# Reading side-chain replacements in a minibinder for an HNH endonuclease

How can a small helical protein cover a surface where lysines, polar side chains and exposed backbone lie among hydrophobic patches? Burying the patches is favourable, but each polar group stripped of water needs a new partner. This site on a bacterial HNH endonuclease poses that problem.

Target sequence: MSYQQKKDEVWDKDQTVRGKDPDLNRKDKLGNLIYKPSYGKNSPMGWEIDHSIPQSKGGTDHLNNLQPLNTIANRQKSNNKI

Starting minibinder: MSPEDAYLIGLDRFADEVHRNRSPSPATRRRRRREARRYRRGFERYSGAYSPTERRLILRLLSRVEAQ

Here is the predicted structure of the unmutated complex.
Amino acid sequence: MSYQQKKDEVWDKDQTVRGKDPDLNRKDKLGNLIYKPSYGKNSPMGWEIDHSIPQSKGGTDHLNNLQPLNTIANRQKSNNKI
Amino acid sequence: MSPEDAYLIGLDRFADEVHRNRSPSPATRRRRRREARRYRRGFERYSGAYSPTERRLILRLLSRVEAQ
């Protein structure tokens, strides 16, 4: 599976935003706004692929273990607890 | 593109730039202060799509940039 295909499949899992294009705007599992072109950015609508079970603890790269997560909100919550 | 979308996208690019370049030139620092003031003026009108947590983080970013 290509990296772009995985990114698109992960994006499609999340909530749409009423009145906005679902190919550009969604919300992550915590309700934070994410913008598809802002993948990997450290910005208010930036996002990254999040593992529900971390890879270091045996989590897989299967779609069922992955979801988008807003980068800034995630870093605020647990940035220094790697 | 709606004015709201332009605001959201522009602010997103601004924040990414600030975070990518932590040692700006004096000219870049002045431009960033002007832009941060502009984003603050539009914040009340255009930030409704952000969560309360995101709004707090954005305002903190804007204040830090304005103080530089």
């Amino acid at each position: 599976m290509s990296y772009q295909q995985k990114k698109d499949e992960v994006w499609d899992k999340d909530q749409t935003v009423r009145g906005k294009d679902p190919d550009l705007n969604r919300k992550d599992k915590l309700g934070n706004l994410i913008y598809k072109p802002s993948y990997g950015k450290n910005s208010p609508m930036g996002w990254e692929i999040d593992h529900s079970i971390p890879q270091s603890k045996g989590g897989t790269d299967h779609l069922n273990n992955l979801q988008p997560l807003n980068t800034i909100a995630n870093r605020q919550k647990s940035n220094n607890k790697i | 593109m709606s004015p709201e979308d332009a605001y959201l996208i522009g602010l997103d690019r601004f924040a990414d730039e600030v975070h990518r370049n932590r040692s700006p030139s004096p000219a870049t620092r002045r431009r960033r202060r002007r832009e941060a003031r502009r984003y603050r003026r539009g914040f009340e009108r255009y930030s409704g799509a952000y969560s309360p947590t995101e709004r707090r983080l954005i305002l903190r970013l804007l204040s830090r940039v304005e103080a530089q």

All structures and changes in binding described here are computed, not measured. Each candidate is made from the best design so far and compared with it, and every replacement is in the binder.

## D16Y

How does D16Y affect the thermodynamic favourability of binding? It is predicted to go down.

D16, in the binder's first helix, rests against target K41. Tyrosine removes a negative charge beside that lysine and adds a ring, but the candidate cannot be placed reliably, so the cause is uncertain. The starting design stays.

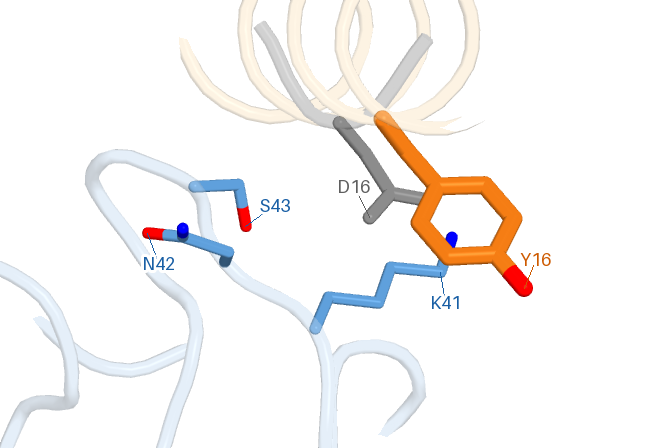
D16Y, laid onto the earlier design's pose, with the old side chain gray, the new one orange and target K41, N42 and S43 blue. Here and below, any dashes link polar atoms that lie close in one sampled model; the text counts only contacts that most of the models share.

## E54D

Does E54D confer improved recognition of the target? No, predicted recognition worsens.

From the binder's third helix, E54 touches target N32 and hydrogen-bonds to target N70 and the L33 backbone. Aspartate keeps the charge but is one carbon shorter and may not reach these partners, although no dependable pose confirms this. E54 stays.

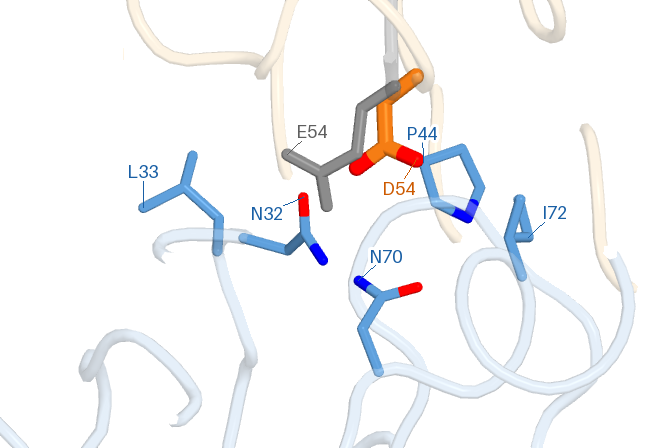
E54D beside target N32, L33, P44 and N70.

## L57Y

If you tried L57Y, what outcome would you anticipate? A large decline in predicted binding.

Binder L57, also in the third helix, lies against target I72 and Q76. A long, rigid ring with a polar tip may fit poorly there, but the candidate's placement is uncertain. Leucine is kept.

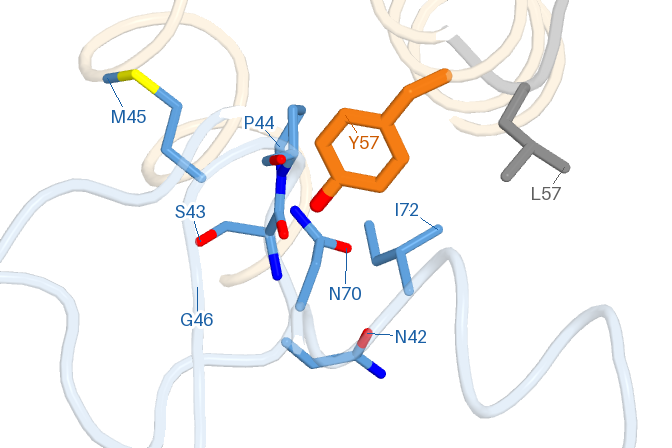
L57Y, laid onto the earlier design's pose, near target P44, N70 and I72.

## E54Q

Is E54Q a gain-of-affinity replacement? Yes, predicted affinity improves greatly.

Binder Q54 keeps the contact with target N32 and the hydrogen bond to the L33 backbone. It also nestles against L33 and exchanges the bond to target N70 for one to the P44 backbone. Unlike a carboxylate, an amide can donate a hydrogen bond to a backbone carbonyl, and it costs less to bury, which plausibly explains the gain.

Although binder A15 loses touch with target S43, and binder Y50 with target P44, this becomes the best design so far.

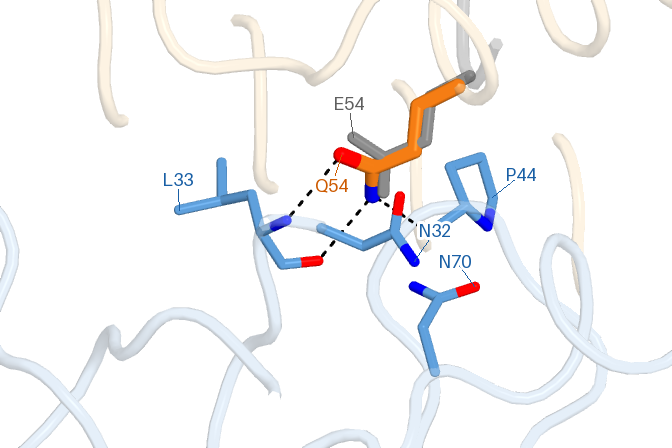
E54Q among target N32, L33, P44 and N70.

## H19N/T53F

Up, down or flat: how does H19N/T53F affect binding? Up, by prediction.

Binder N19 keeps histidine's contact with target N42 and adds a hydrogen bond to its backbone. In the third helix, binder T53 meets only target A73, whereas phenylalanine spreads across I72, A73 and Q76, probably burying more nonpolar surface. Binder Y50 loses contact with target L33. Either replacement could be responsible, and both are carried forward.

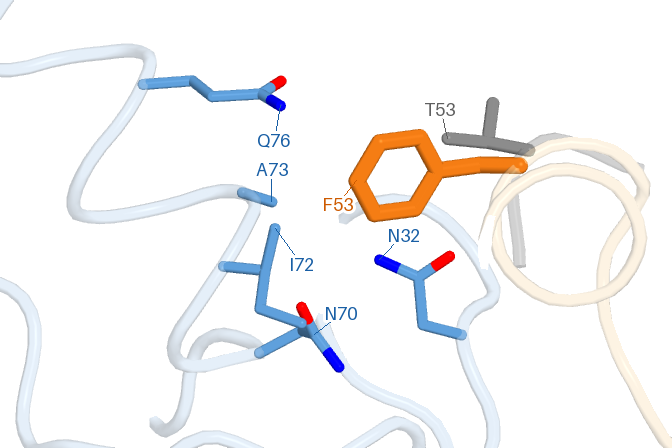
T53F beside target I72, A73 and Q76.

## N19H/F53H

Does N19H/F53H leave binding intact? No, it is predicted to impair binding.

Binder H19 still hydrogen-bonds to the target's N42 backbone. Binder H53 bonds to target Q76 but gives up phenylalanine's broad cover of I72, A73 and Q76. That may be a poor exchange, though this pair cannot separate the effects. Neither replacement is kept.

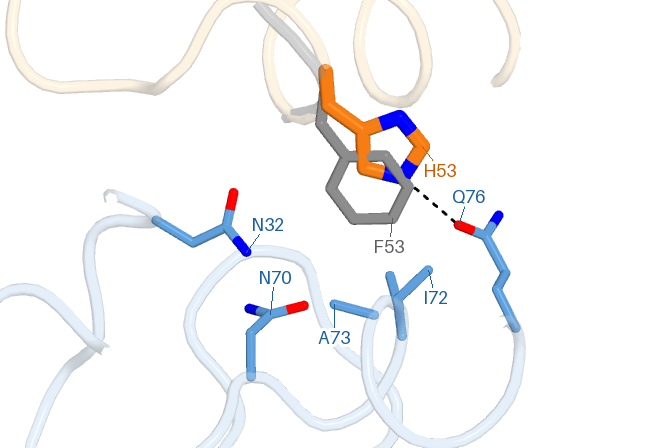
F53H beside target I72, A73 and Q76.

## N19A

What does N19A do to the favourability of binding? In the prediction, it is essentially unaffected.

Alanine only grazes target N42 and loses the backbone hydrogen bond, so that bond appears to contribute little. This points indirectly to binder F53 as the source of the earlier gain. The best design so far retains N19.

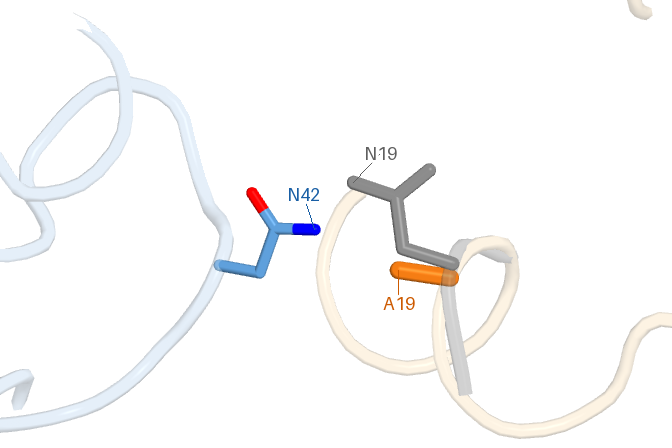
N19A next to target N42.

## I9M/D16W

Does I9M/D16W improve recognition of the target? No; computed recognition is about the same.

Binder M9 leans on target Y35 as isoleucine does, and binder W16 takes over aspartate's contact with target K41. With no new partners, neither has an obvious advantage, and neither is kept. Tryptophan's fit here suggests that bulk alone does not explain the D16Y decline.

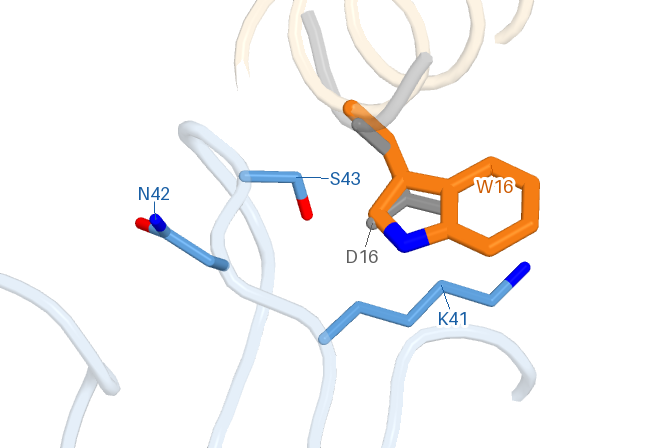
D16W near target K41, N42 and S43.

## I9L/S51P/Q54E/L57I

What would you anticipate from I9L/S51P/Q54E/L57I? A steep predicted decline in binding.

Beforehand, binder I9 touches target Y35, binder S51 hydrogen-bonds to target N32, and binder L57 meets target I72. Proline removes the serine hydroxyl, while Q54E removes the amide that bonds to the target's P44 backbone. Reversing the earlier gain is a likely contributor, but no trustworthy pose emerges and the other replacements may matter too. All are dropped.

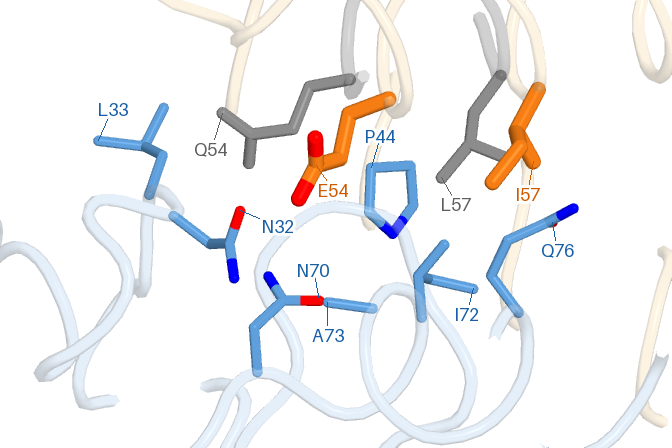
Q54E and L57I near target N32, L33, P44 and I72.

## Y50M/I58P

Is Y50M/I58P a gain-of-affinity pair? No, it reduces predicted affinity.

The binder's loop residue Y50 sits against target M45, whereas M50 only brushes target P44 and M45. Binder P58 preserves isoleucine's contact with P44, but proline lacks a backbone NH and may distort the third helix. The pair is discarded.

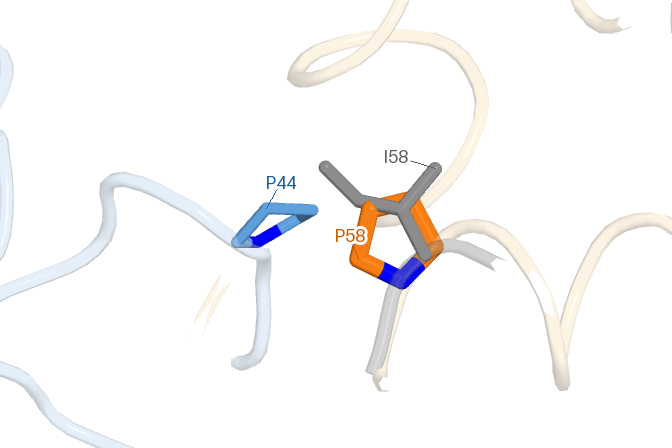
I58P next to target P44.

## Y50M

Up, down or flat: where does Y50M alone take binding? The prediction is flat.

With binder I58 in place, methionine maintains tyrosine's contact with target M45, so the ring seems dispensable. The preceding decline therefore probably comes from I58P, alone or in combination. Y50 remains.

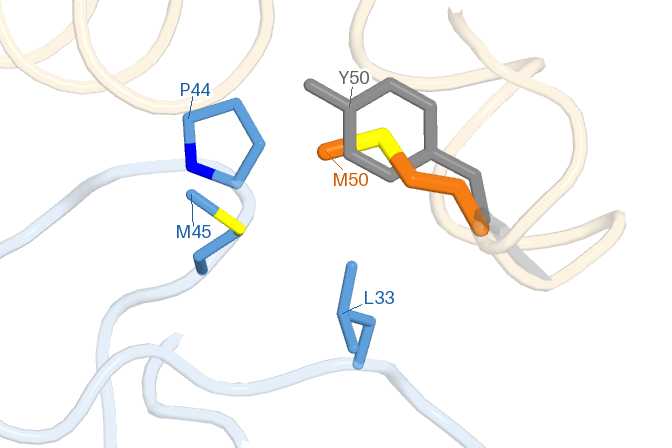
Y50M among target L33, P44 and M45.

## N19D/F53P

Does binding survive N19D/F53P intact? No, modelled binding is severely impaired.

Binder N19, bonded to the target's N42 backbone, becomes charged, and the binder ring covering target I72, A73 and Q76 gives way to proline. Lost packing and an acid near a backbone carbonyl could both hurt, although the complex is too uncertain to tell. Neither replacement is kept.

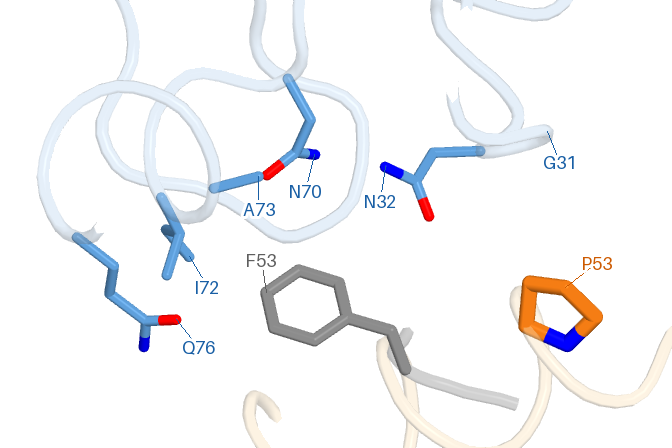
F53P, laid onto the earlier design's pose, near target I72, A73 and Q76.

## E4Q/L8E/D16L/A49D

How does the favourability of binding respond to E4Q/L8E/D16L/A49D? It is computed to go up.

Binder position 4 gives up its salt bridge to target K20, and binder E8 forms one instead. Glutamate's carbon stem may suit this spot, since E8 keeps leucine's contact with target M45 and also reaches target L33.

Binder L16 stays against target K41, binder D49 meets K20 where alanine hardly does, and binder Y50 regains L33. No single replacement can be credited, and the whole set enters the best design so far.

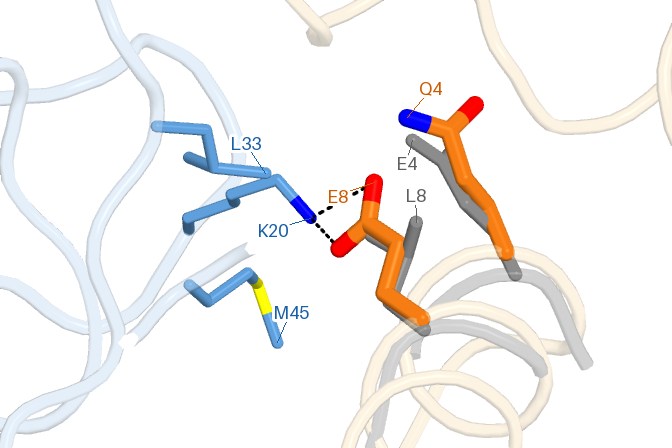
L8E and E4Q near target K20, L33 and M45.

## D12E/A15M/D49N/S51R

Does D12E/A15M/D49N/S51R confer better recognition? No, predicted recognition worsens sharply.

Binder E12 preserves aspartate's hydrogen bonds to target S38, S43 and the M45 backbone, and binder M15 still meets target P44. However, binder N49 largely lets go of target K20, binder R51 lies against target G31 and N32 without serine's hydrogen bond, and binder E8 loses M45. Longer side chains may crowd the interface, but the contacts do not clearly explain so large a fall. The candidate is set aside.

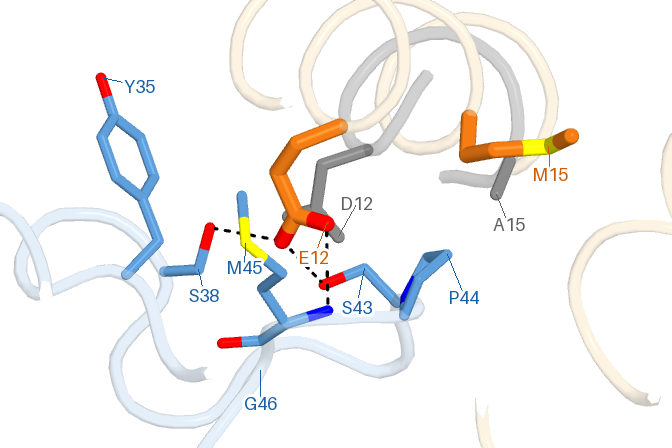
D12E and A15M near target S38, S43, P44 and M45.

## D5H

What outcome would you expect from D5H? Essentially no change in predicted binding.

Binder position 5 trades its salt bridge with target K20 for contact with target Y35. Binder D49 now forms a bridge to K20, which may compensate. D5 is retained.

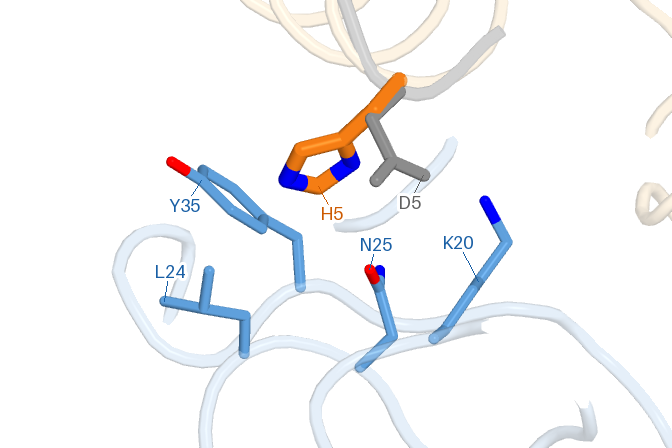
D5H near target K20, N25 and Y35.

## D49A

Does D49A bring a gain of affinity? No, predicted affinity is about unchanged.

Binder D49 rests on target K20, while alanine merely skims target K20, K27 and L33. With binder D5 and E8 already paired to K20, another acid may be redundant, and the earlier four-replacement gain seems not to need it. D49 nevertheless stays.

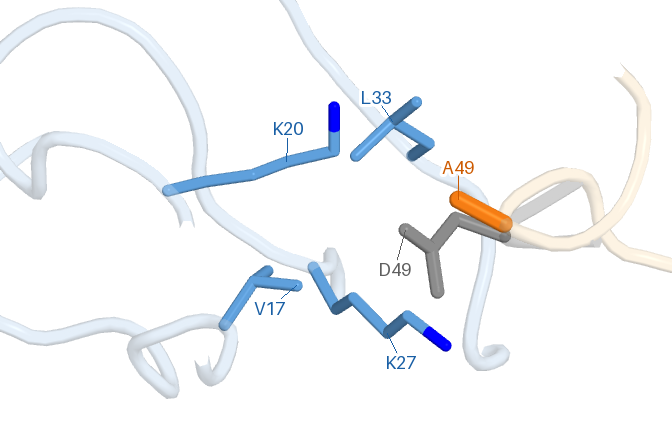
D49A near target K20, K27 and L33.

## E8G/I9R/A15Y/L57M

Up, down or flat: how does E8G/I9R/A15Y/L57M move binding? Down, as modelled.

Binder Y15 extends beyond alanine's partner, target P44, to N42, S43 and I72. Binder R9 and M57 keep their positions' partners, and the first helix gains contacts with target N25 and S43.

Against this, binder G8 loses the bridge to target K20 and nearly all contact with L33 and M45, and glycine may loosen the helix. Binder N19 also loses its backbone bond to N42. The losses appear to outweigh the additions, and nothing is kept.

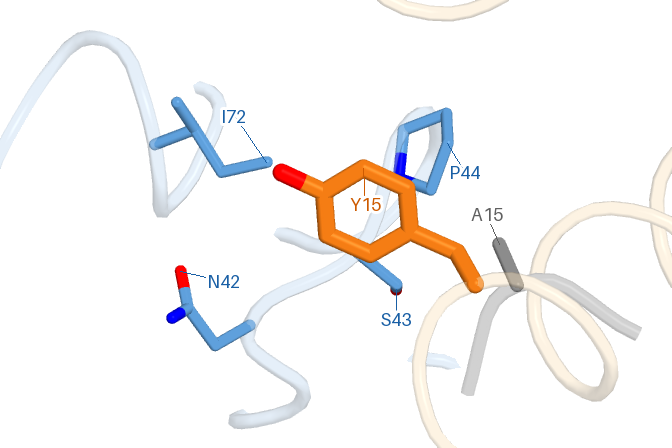
A15Y among target N42, S43, P44 and I72.

## E8Y/N19D/S51L/L57M

Does E8Y/N19D/S51L/L57M leave binding intact? No, predicted binding suffers greatly.

Binder Y8 covers target L33 and M45 but loses the salt bridge to target K20, although binder D49 forms one. Binder L51 touches target G31 and N32 without a hydrogen bond, and binder D19 bonds to target N42's side chain instead of its backbone. Binder M57 keeps leucine's partners, while binder Y50 loses M45. The altered polar contacts may explain the fall, but none is isolated. The candidate is dropped.

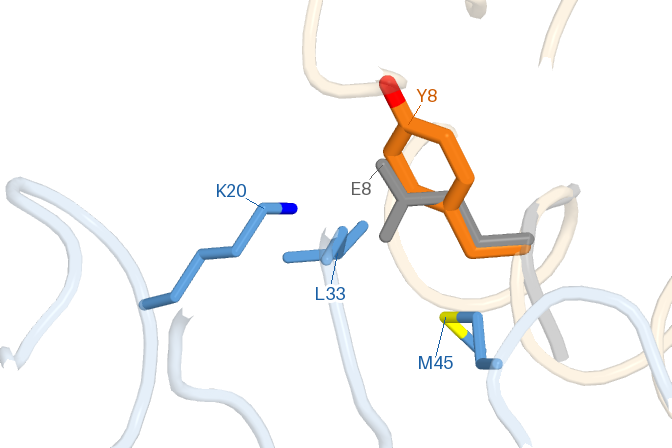
E8Y near target K20, L33 and M45.

## What this target wants from a binder

The best design overall carries E4Q/L8E/D16L/H19N/A49D/T53F/E54Q. Its interface is confidently modelled, and it is predicted to bind far better than the start.

Final sequence: MSPQDAYEIGLDRFALEVNRNRSPSPATRRRRRREARRYRRGFERYSGDYSPFQRRLILRLLSRVEAQ

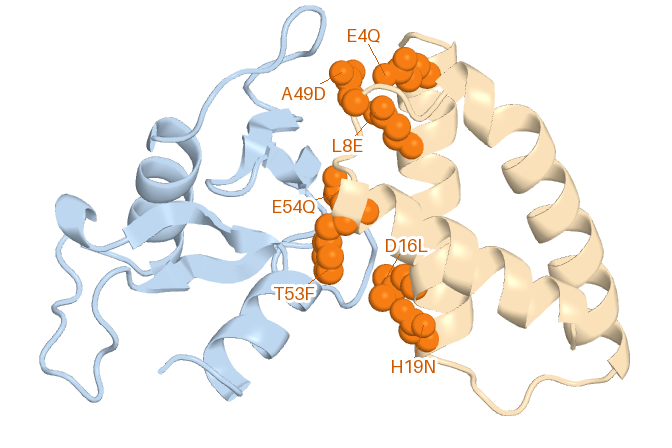
The final complex, with the target pale blue, the binder pale orange and side chains that differ from the start as orange spheres.

The predictions most clearly favour glutamine at binder position 54, a neutral amide that reaches the target's L33 and P44 backbone. Around it they favour hydrophobic cover: binder F53 over target I72, A73 and Q76, binder L57 against P44 and I72, and binder I58 against P44.

In the first helix, the favoured design offers acids at 5 and 8 to target K20, and D12 to target S38, S43 and the M45 backbone. In the loop, binder S51 supplies a small hydrogen-bonding partner for target N32. Support for positions 8, 12 and 51 comes only from combined replacements. Binder positions 5, 19, 49 and 50 each tolerate at least one alternative.

The predictions disfavour an acid at 54, tyrosine at 16 or 57 and, probably, proline in the third helix. Every candidate that replaces S51 or introduces D19 also fares far worse, though always with other changes alongside.